Recognizing a helical surface on a Priestia koreensis post-transcriptional regulator

The site on this post-transcriptional regulator from Priestia koreensis mixes two kinds of chemistry. Its helices present hydrophobic side chains, which favor burial, beside charged and polar ones, which need either water or a partner. A binder has to cover the first kind without stranding the second.

Target: MPMYEEDYKRLLPVIQSKVEEFKLFGYGHVEFEEIWSFLCNKKWKKEKAVPPLYQAVNDVLSTKISDVMNYMTMESFKSSASTKMSDLGDLSDLFS

Starting minibinder: DEEEEEEEEEEEEEEEEEGGGSKKSRLRRRFRRMKRKLKRILKKRFRIIKELLSPEGDEELLKLVQKAHIERAPEAMQELKEMYQEALNNN

This is the structural model for those sequences.
Amino acid sequence: MPMYEEDYKRLLPVIQSKVEEFKLFGYGHVEFEEIWSFLCNKKWKKEKAVPPLYQAVNDVLSTKISDVMNYMTMESFKSSASTKMSDLGDLSDLFS
Amino acid sequence: DEEEEEEEEEEEEEEEEEGGGSKKSRLRRRFRRMKRKLKRILKKRFRIIKELLSPEGDEELLKLVQKAHIERAPEAMQELKEMYQEALNNN
């Protein structure tokens, strides 16, 4: 089952607008996927679902670069160590 | 359908010219371009949001998101102003 695919498609243009904003400020390494991951895994974590569309849009608009960067730093440490230890072979074509 | 003015920065006078090194002039031009780009991003974002929420036909929700956008747009502009001031204070 796709993870929030309908909401993903609806929010895509709004989130891409934040990507352009972050890029303008010099944070071009923050991509769409990083913002989406932050929203799903941090902002909406206790909801375990995407909120209603208007709230989701507001959450995207209120996302600050510092919030995403802190999240990316934390997840990069955890994900890098965990992924490298437990499951390396199957992801090589995604990163390679 | 939009009835907004399309130009706001066609009038800009240089108001200081003592100590104006080439670095200060380059910084001003760069931040002017960044401001223009940011305004374009924010206008496009508002249009996207209007289109996204209009099919649902909920005017109250659209008003809430418009209010949030108005509040968040000034934050981005303020951040740009702070970057400019920091560059002027040199570093």

All structures and effects on binding described here are computed, not measured. Each trial makes one or more swaps in the working design, the best so far, and is compared with it.

By the model's reckoning, the R72G variant binds about as well as the working design. Arg72, on binder helix 2, only grazes target Leu61, and glycine makes no lasting contact, so there seems to be little to lose.

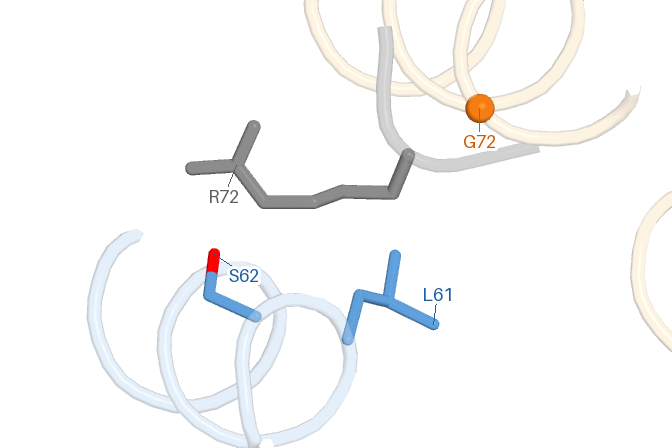
R72G near target Leu61 and Ser62, with the old side chain gray, the new one orange and target residues blue. Dashes in these pictures mark polar contacts in a single prediction; the description keeps to bonds found in a majority of the models.

V65F registers as probably neutral for predicted affinity. Val65 on helix 2 rests against target Tyr54 and Val57, whereas the bulkier phenylalanine finds no steady partner. The contacts do not explain why this costs so little.

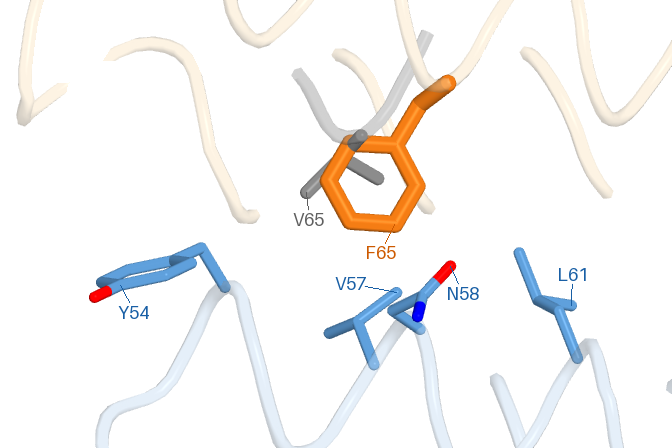
V65F with target Tyr54, Val57, Asn58 and Leu61.

Introduced into the working design, L38V+K44Y+I49W produces a large predicted loss of binding. On helix 1, Leu38 had covered target Leu24 and Phe25, Lys44 had paired with Glu20, and Ile49 had met Val57 and Leu61. The variant cannot be placed reliably. Lost packing, lost charge or crowding by tryptophan could each contribute.

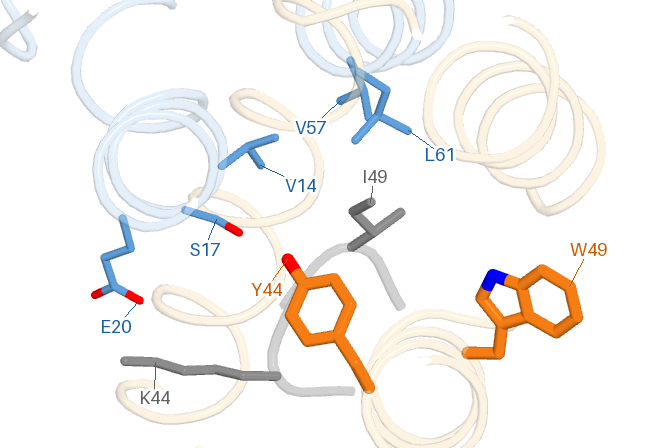
I49W and K44Y laid onto the earlier pose, with target Val14, Ser17, Glu20, Val57 and Leu61.

Following I41P+R45E+E79R, modelled binding is severely impaired, and no dependable arrangement emerges. Ile41 had lain against target Glu20 and Leu24, and Glu79 against Phe25. Arg45 had hydrogen-bonded to target Ser17 and formed a salt bridge with Glu21. Proline may disrupt helix 1 and glutamate may repel Glu21, but neither effect is isolated.

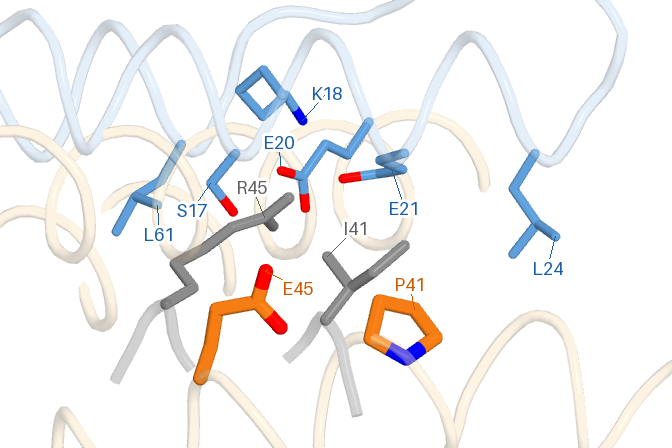
R45E and I41P laid onto the earlier pose, with target Ser17, Lys18, Glu20, Glu21, Leu24 and Leu61.

The predicted affinity of the E56Y variant comes out about even. Near the end of helix 1, tyrosine trades a salt bridge with target Arg10 for a hydrogen bond and still touches target Leu53. A negative charge appears dispensable here.

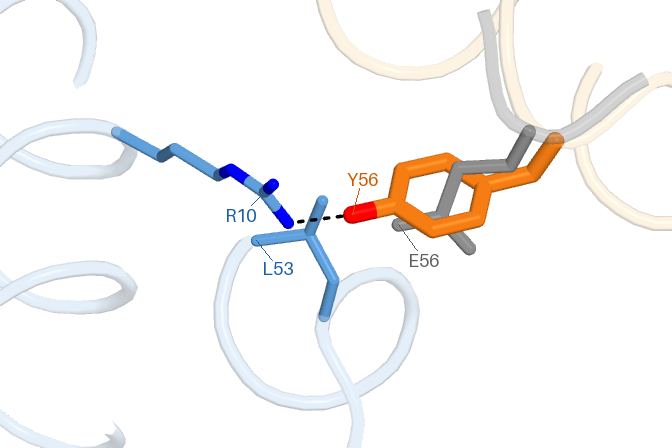
E56Y with target Arg10 and Leu53.

With M34Q+R45W+L52Q in place, the binder is predicted to fall far short of the working design, and its position is uncertain. Glutamines replace the hydrophobic groups that met target Leu24 (Met34) and target Arg10 and Leu53 (Leu52). Tryptophan, meanwhile, is unlikely to reproduce the polar network of Arg45. Their separate costs are unknown.

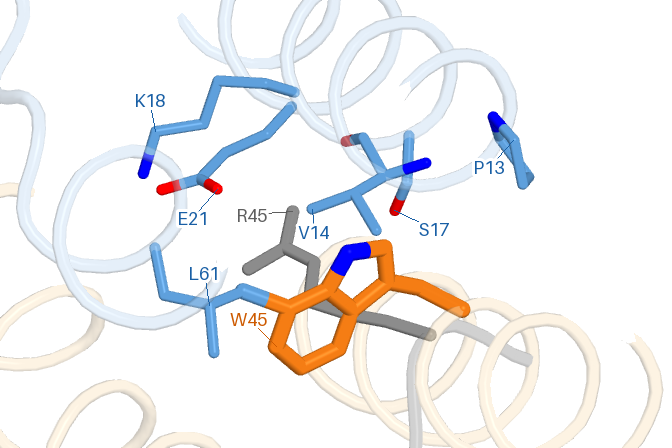
R45W with target Pro13, Val14, Ser17, Lys18, Glu21 and Leu61.

As the model has it, E79M leaves binding about the same. Methionine on helix 2 lies against target Phe25 as glutamate did, while binder Glu56 loses its salt bridge to target Arg10. A less polar neighbor for the ring brings no evident net benefit.

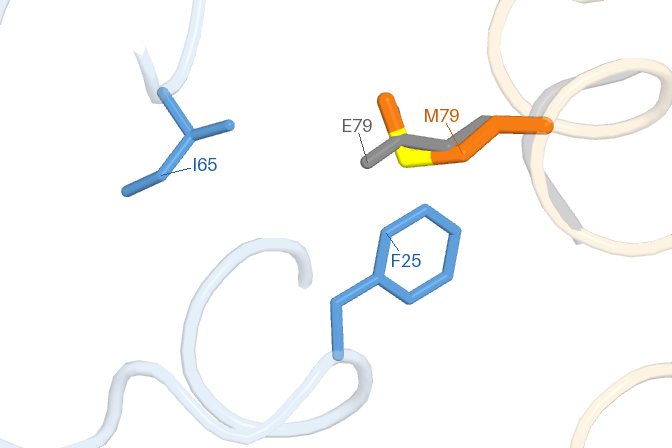
E79M with target Phe25 and Ile65.

For I49V, the forecast is little change in affinity. The shorter side chain keeps target Val57 but lets go of target Leu61, suggesting that a slight trim is tolerable. The starting sequence remains the working design.

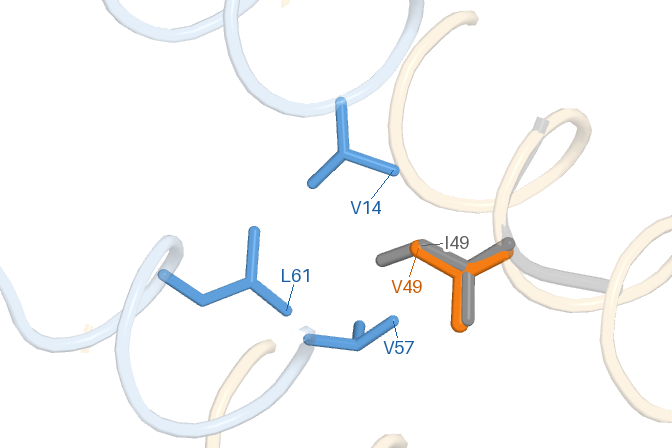
I49V with target Val14, Val57 and Leu61.

Introducing L61R produces a predicted gain in binding, and the variant becomes the working design. On helix 2, arginine packs against target Tyr54 as leucine did, its long stem and flat charged tip both suiting an aromatic ring. Binder Ile41, Ile48 and Leu52 newly reach target Glu21, Val14 and Val57, respectively, while Ile49 leaves Val57. The gain may therefore reflect a small reseating of helix 1.

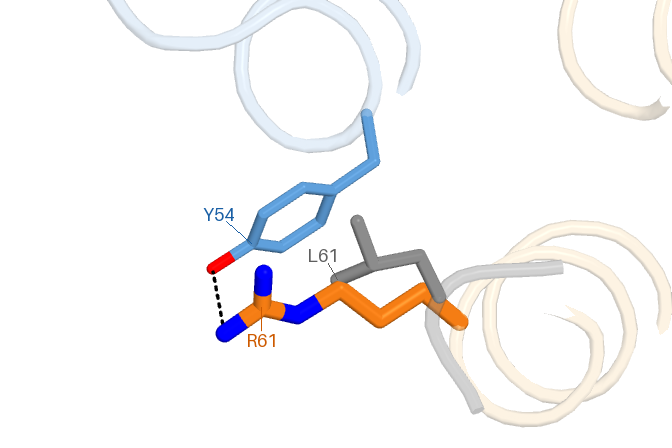
L61R with target Tyr54.

Following L38V+K44S+R72I, the complex shows impaired binding in the model. Val38 loses target Phe25 and scarcely reaches Leu24, and Ser44 gives up a faint contact with Glu20. Binder Arg72 has by now settled against target Leu61 and Ser62, which isoleucine does not hold. Binder Ala76 picks up Phe25, but the recent helix 1 gains vanish. Shorter side chains plausibly leave the surface less well covered.

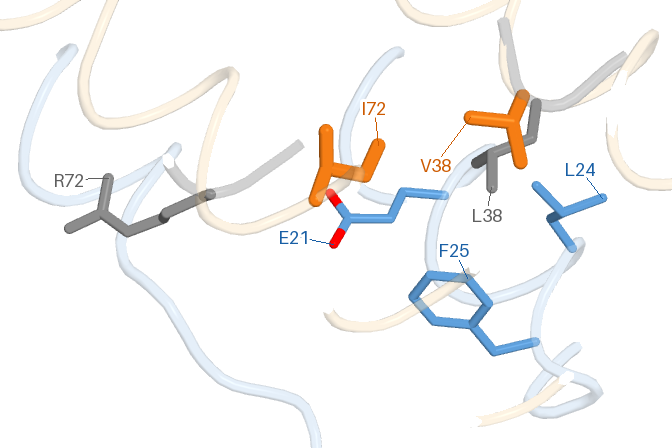
R72I and L38V, with the old binder laid onto the new pose, and target Glu21, Leu24 and Phe25.

The computed affinity of M34R+L53E+E79I is roughly level with the working design's. Arg34 still meets target Leu24, and Ile79 still meets Phe25. Binder Glu53 largely gives up leucine's packing on target Leu53 and Tyr54. Other helix 1 contacts lapse, but new ones, including a hydrogen bond from binder His69 to target Asn58, may compensate.

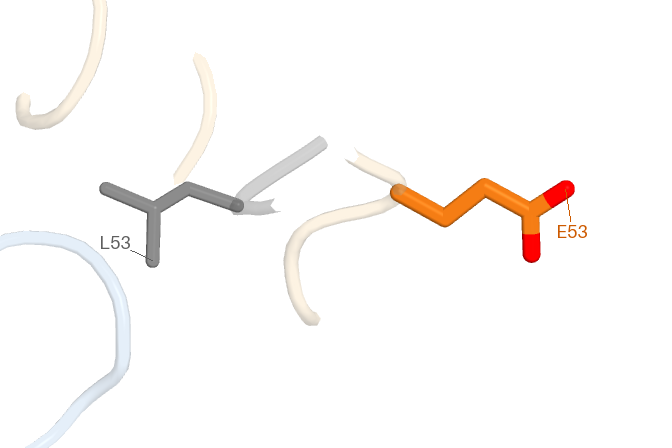
L53E, with the old binder laid onto the new pose and no target residue close enough to draw.

With R72Y in place, the modelled binder appears to match the working design. Tyrosine covers target Leu61 and Ser62 as arginine does, while a few helix 1 contacts shift. Reach may matter more here than charge.

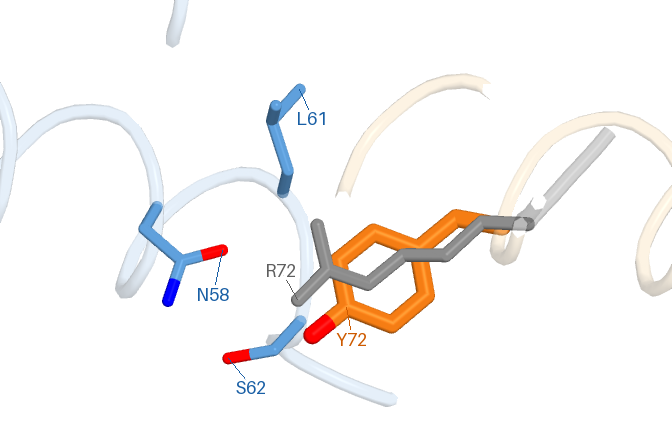
R72Y with target Asn58, Leu61 and Ser62.

By the model's estimate, K44R+I48L+E79L is a stronger binder, and it becomes the working design. Arg44 forms a salt bridge with target Glu20, which lysine had come merely to brush. Leu48 retains target Pro13 and Val14, and Leu79 retains Phe25, although binder Ile41 and Leu52 each shed a contact. The salt bridge is a plausible cause, but the swaps share the credit.

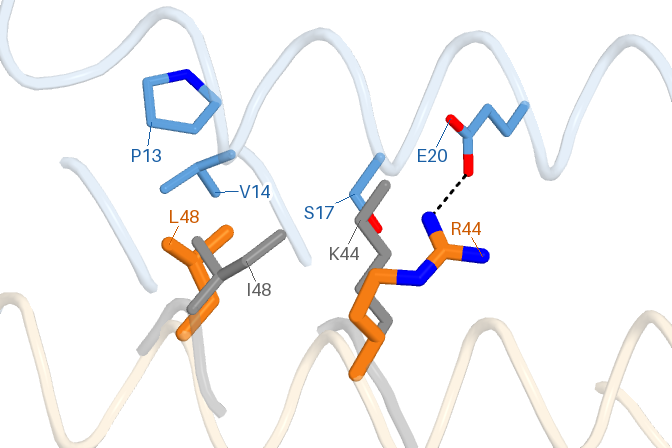
I48L and K44R with target Pro13, Val14, Ser17 and Glu20.

E13A+R44K+R72G signals a drop in predicted affinity. Binder loop position 13 has no steady target contact either way. Lys44 loses the salt bridge to target Glu20, Gly72 abandons target Leu61 and Ser62, and binder Arg61 loses a hydrogen bond to target Tyr54. R72G was harmless earlier, but Arg72 was then hardly engaged, so both arginine swaps could contribute.

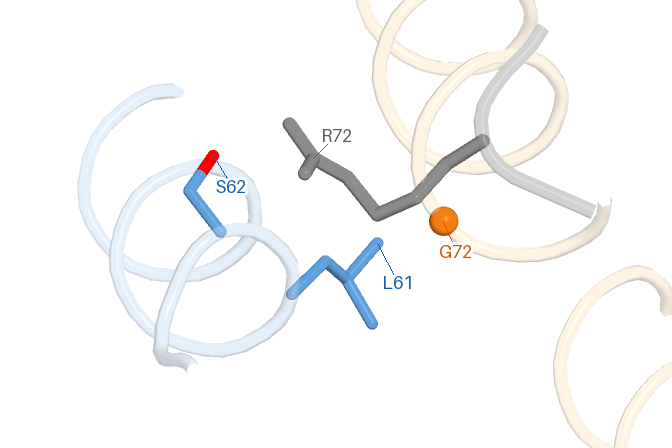
R72G with target Leu61 and Ser62.

Introduced into the working design, R32L produces no net change in expected binding. Neither side chain at this helix 1 position engages the target steadily, which probably explains the indifference.

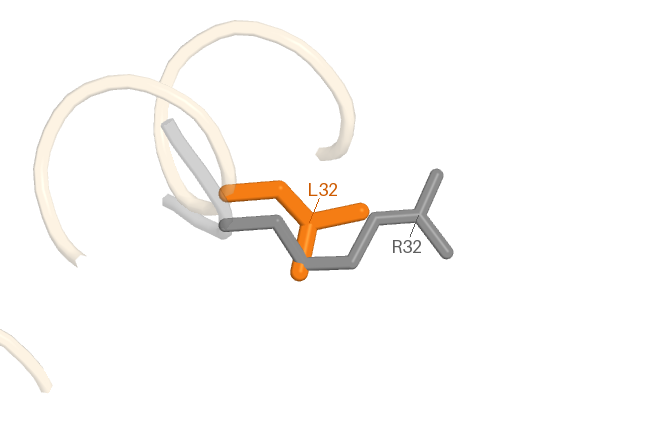
R32L, with no target residue close enough to draw.

Following R45Q, the complex shows improved predicted binding, and the swap is kept. Arg45 had paired with target Glu21 but also held its positive charge near target Lys18. Neutral glutamine hydrogen-bonds to Ser17 and Glu21 and still packs against target Leu61, while binder Ile41 regains Glu21. Relief from repulsion seems to outweigh the lost salt bridge. Unlike the glutamate and tryptophan tried earlier, glutamine is both uncharged and slender.

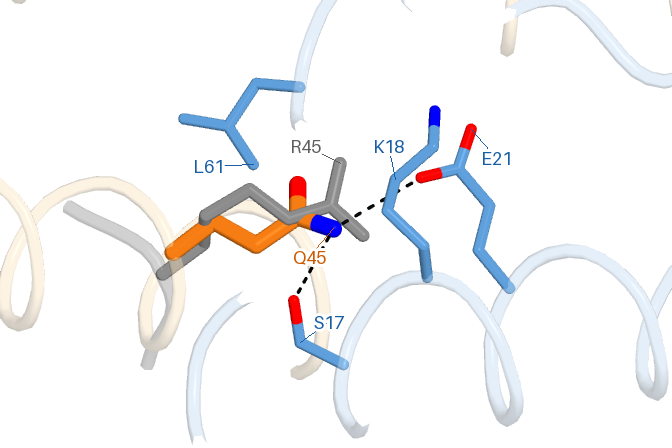
R45Q with target Ser17, Lys18, Glu21 and Leu61.

The best design overall carries K44R+R45Q+I48L+L61R+E79L. It is predicted to bind far better than the starting design, with a confidently modelled interface.

Final minibinder: DEEEEEEEEEEEEEEEEEGGGSKKSRLRRRFRRMKRKLKRILKRQFRLIKELLSPEGDEERLKLVQKAHIERAPEAMQLLKEMYQEALNNN

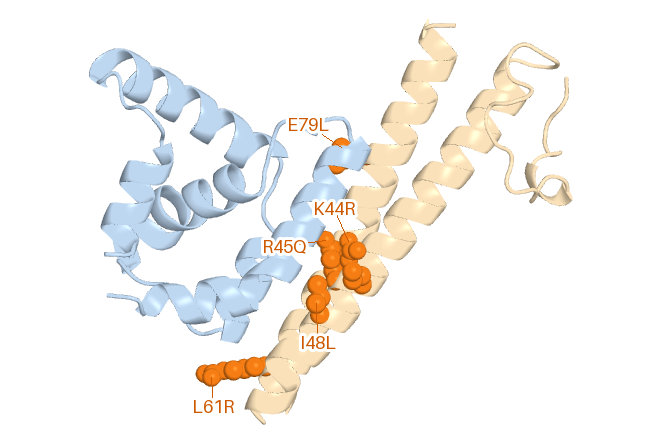
The final complex, with the target pale blue, the binder pale orange and side chains that differ from the start as orange spheres.

The predictions favor hydrophobic cover on the target's nonpolar patches. Binder Met34 and Leu38 meet target Leu24, and Leu38, Leu79, Leu80 and Met83 surround target Phe25. Binder Leu48 covers target Pro13 and Val14, while Ile49 meets target Leu61. Positions 34, 49, 56 and 79 tolerate some variety.

At the polar groups, the predictions favor arginine at binder position 44 for target Glu20, and a neutral hydrogen-bonding side chain at 45, where target Lys18 and Glu21 present opposite charges. They also favor arginine at 61 against target Tyr54, and a long side chain at 72 to reach target Leu61 and Ser62. Changes best avoided, though seen to lose only in combinations, include shortening 38, 44 or an engaged 72, proline at 41, glutamate at 45, tryptophan at 45 or 49, and glutamine at 34 or 52.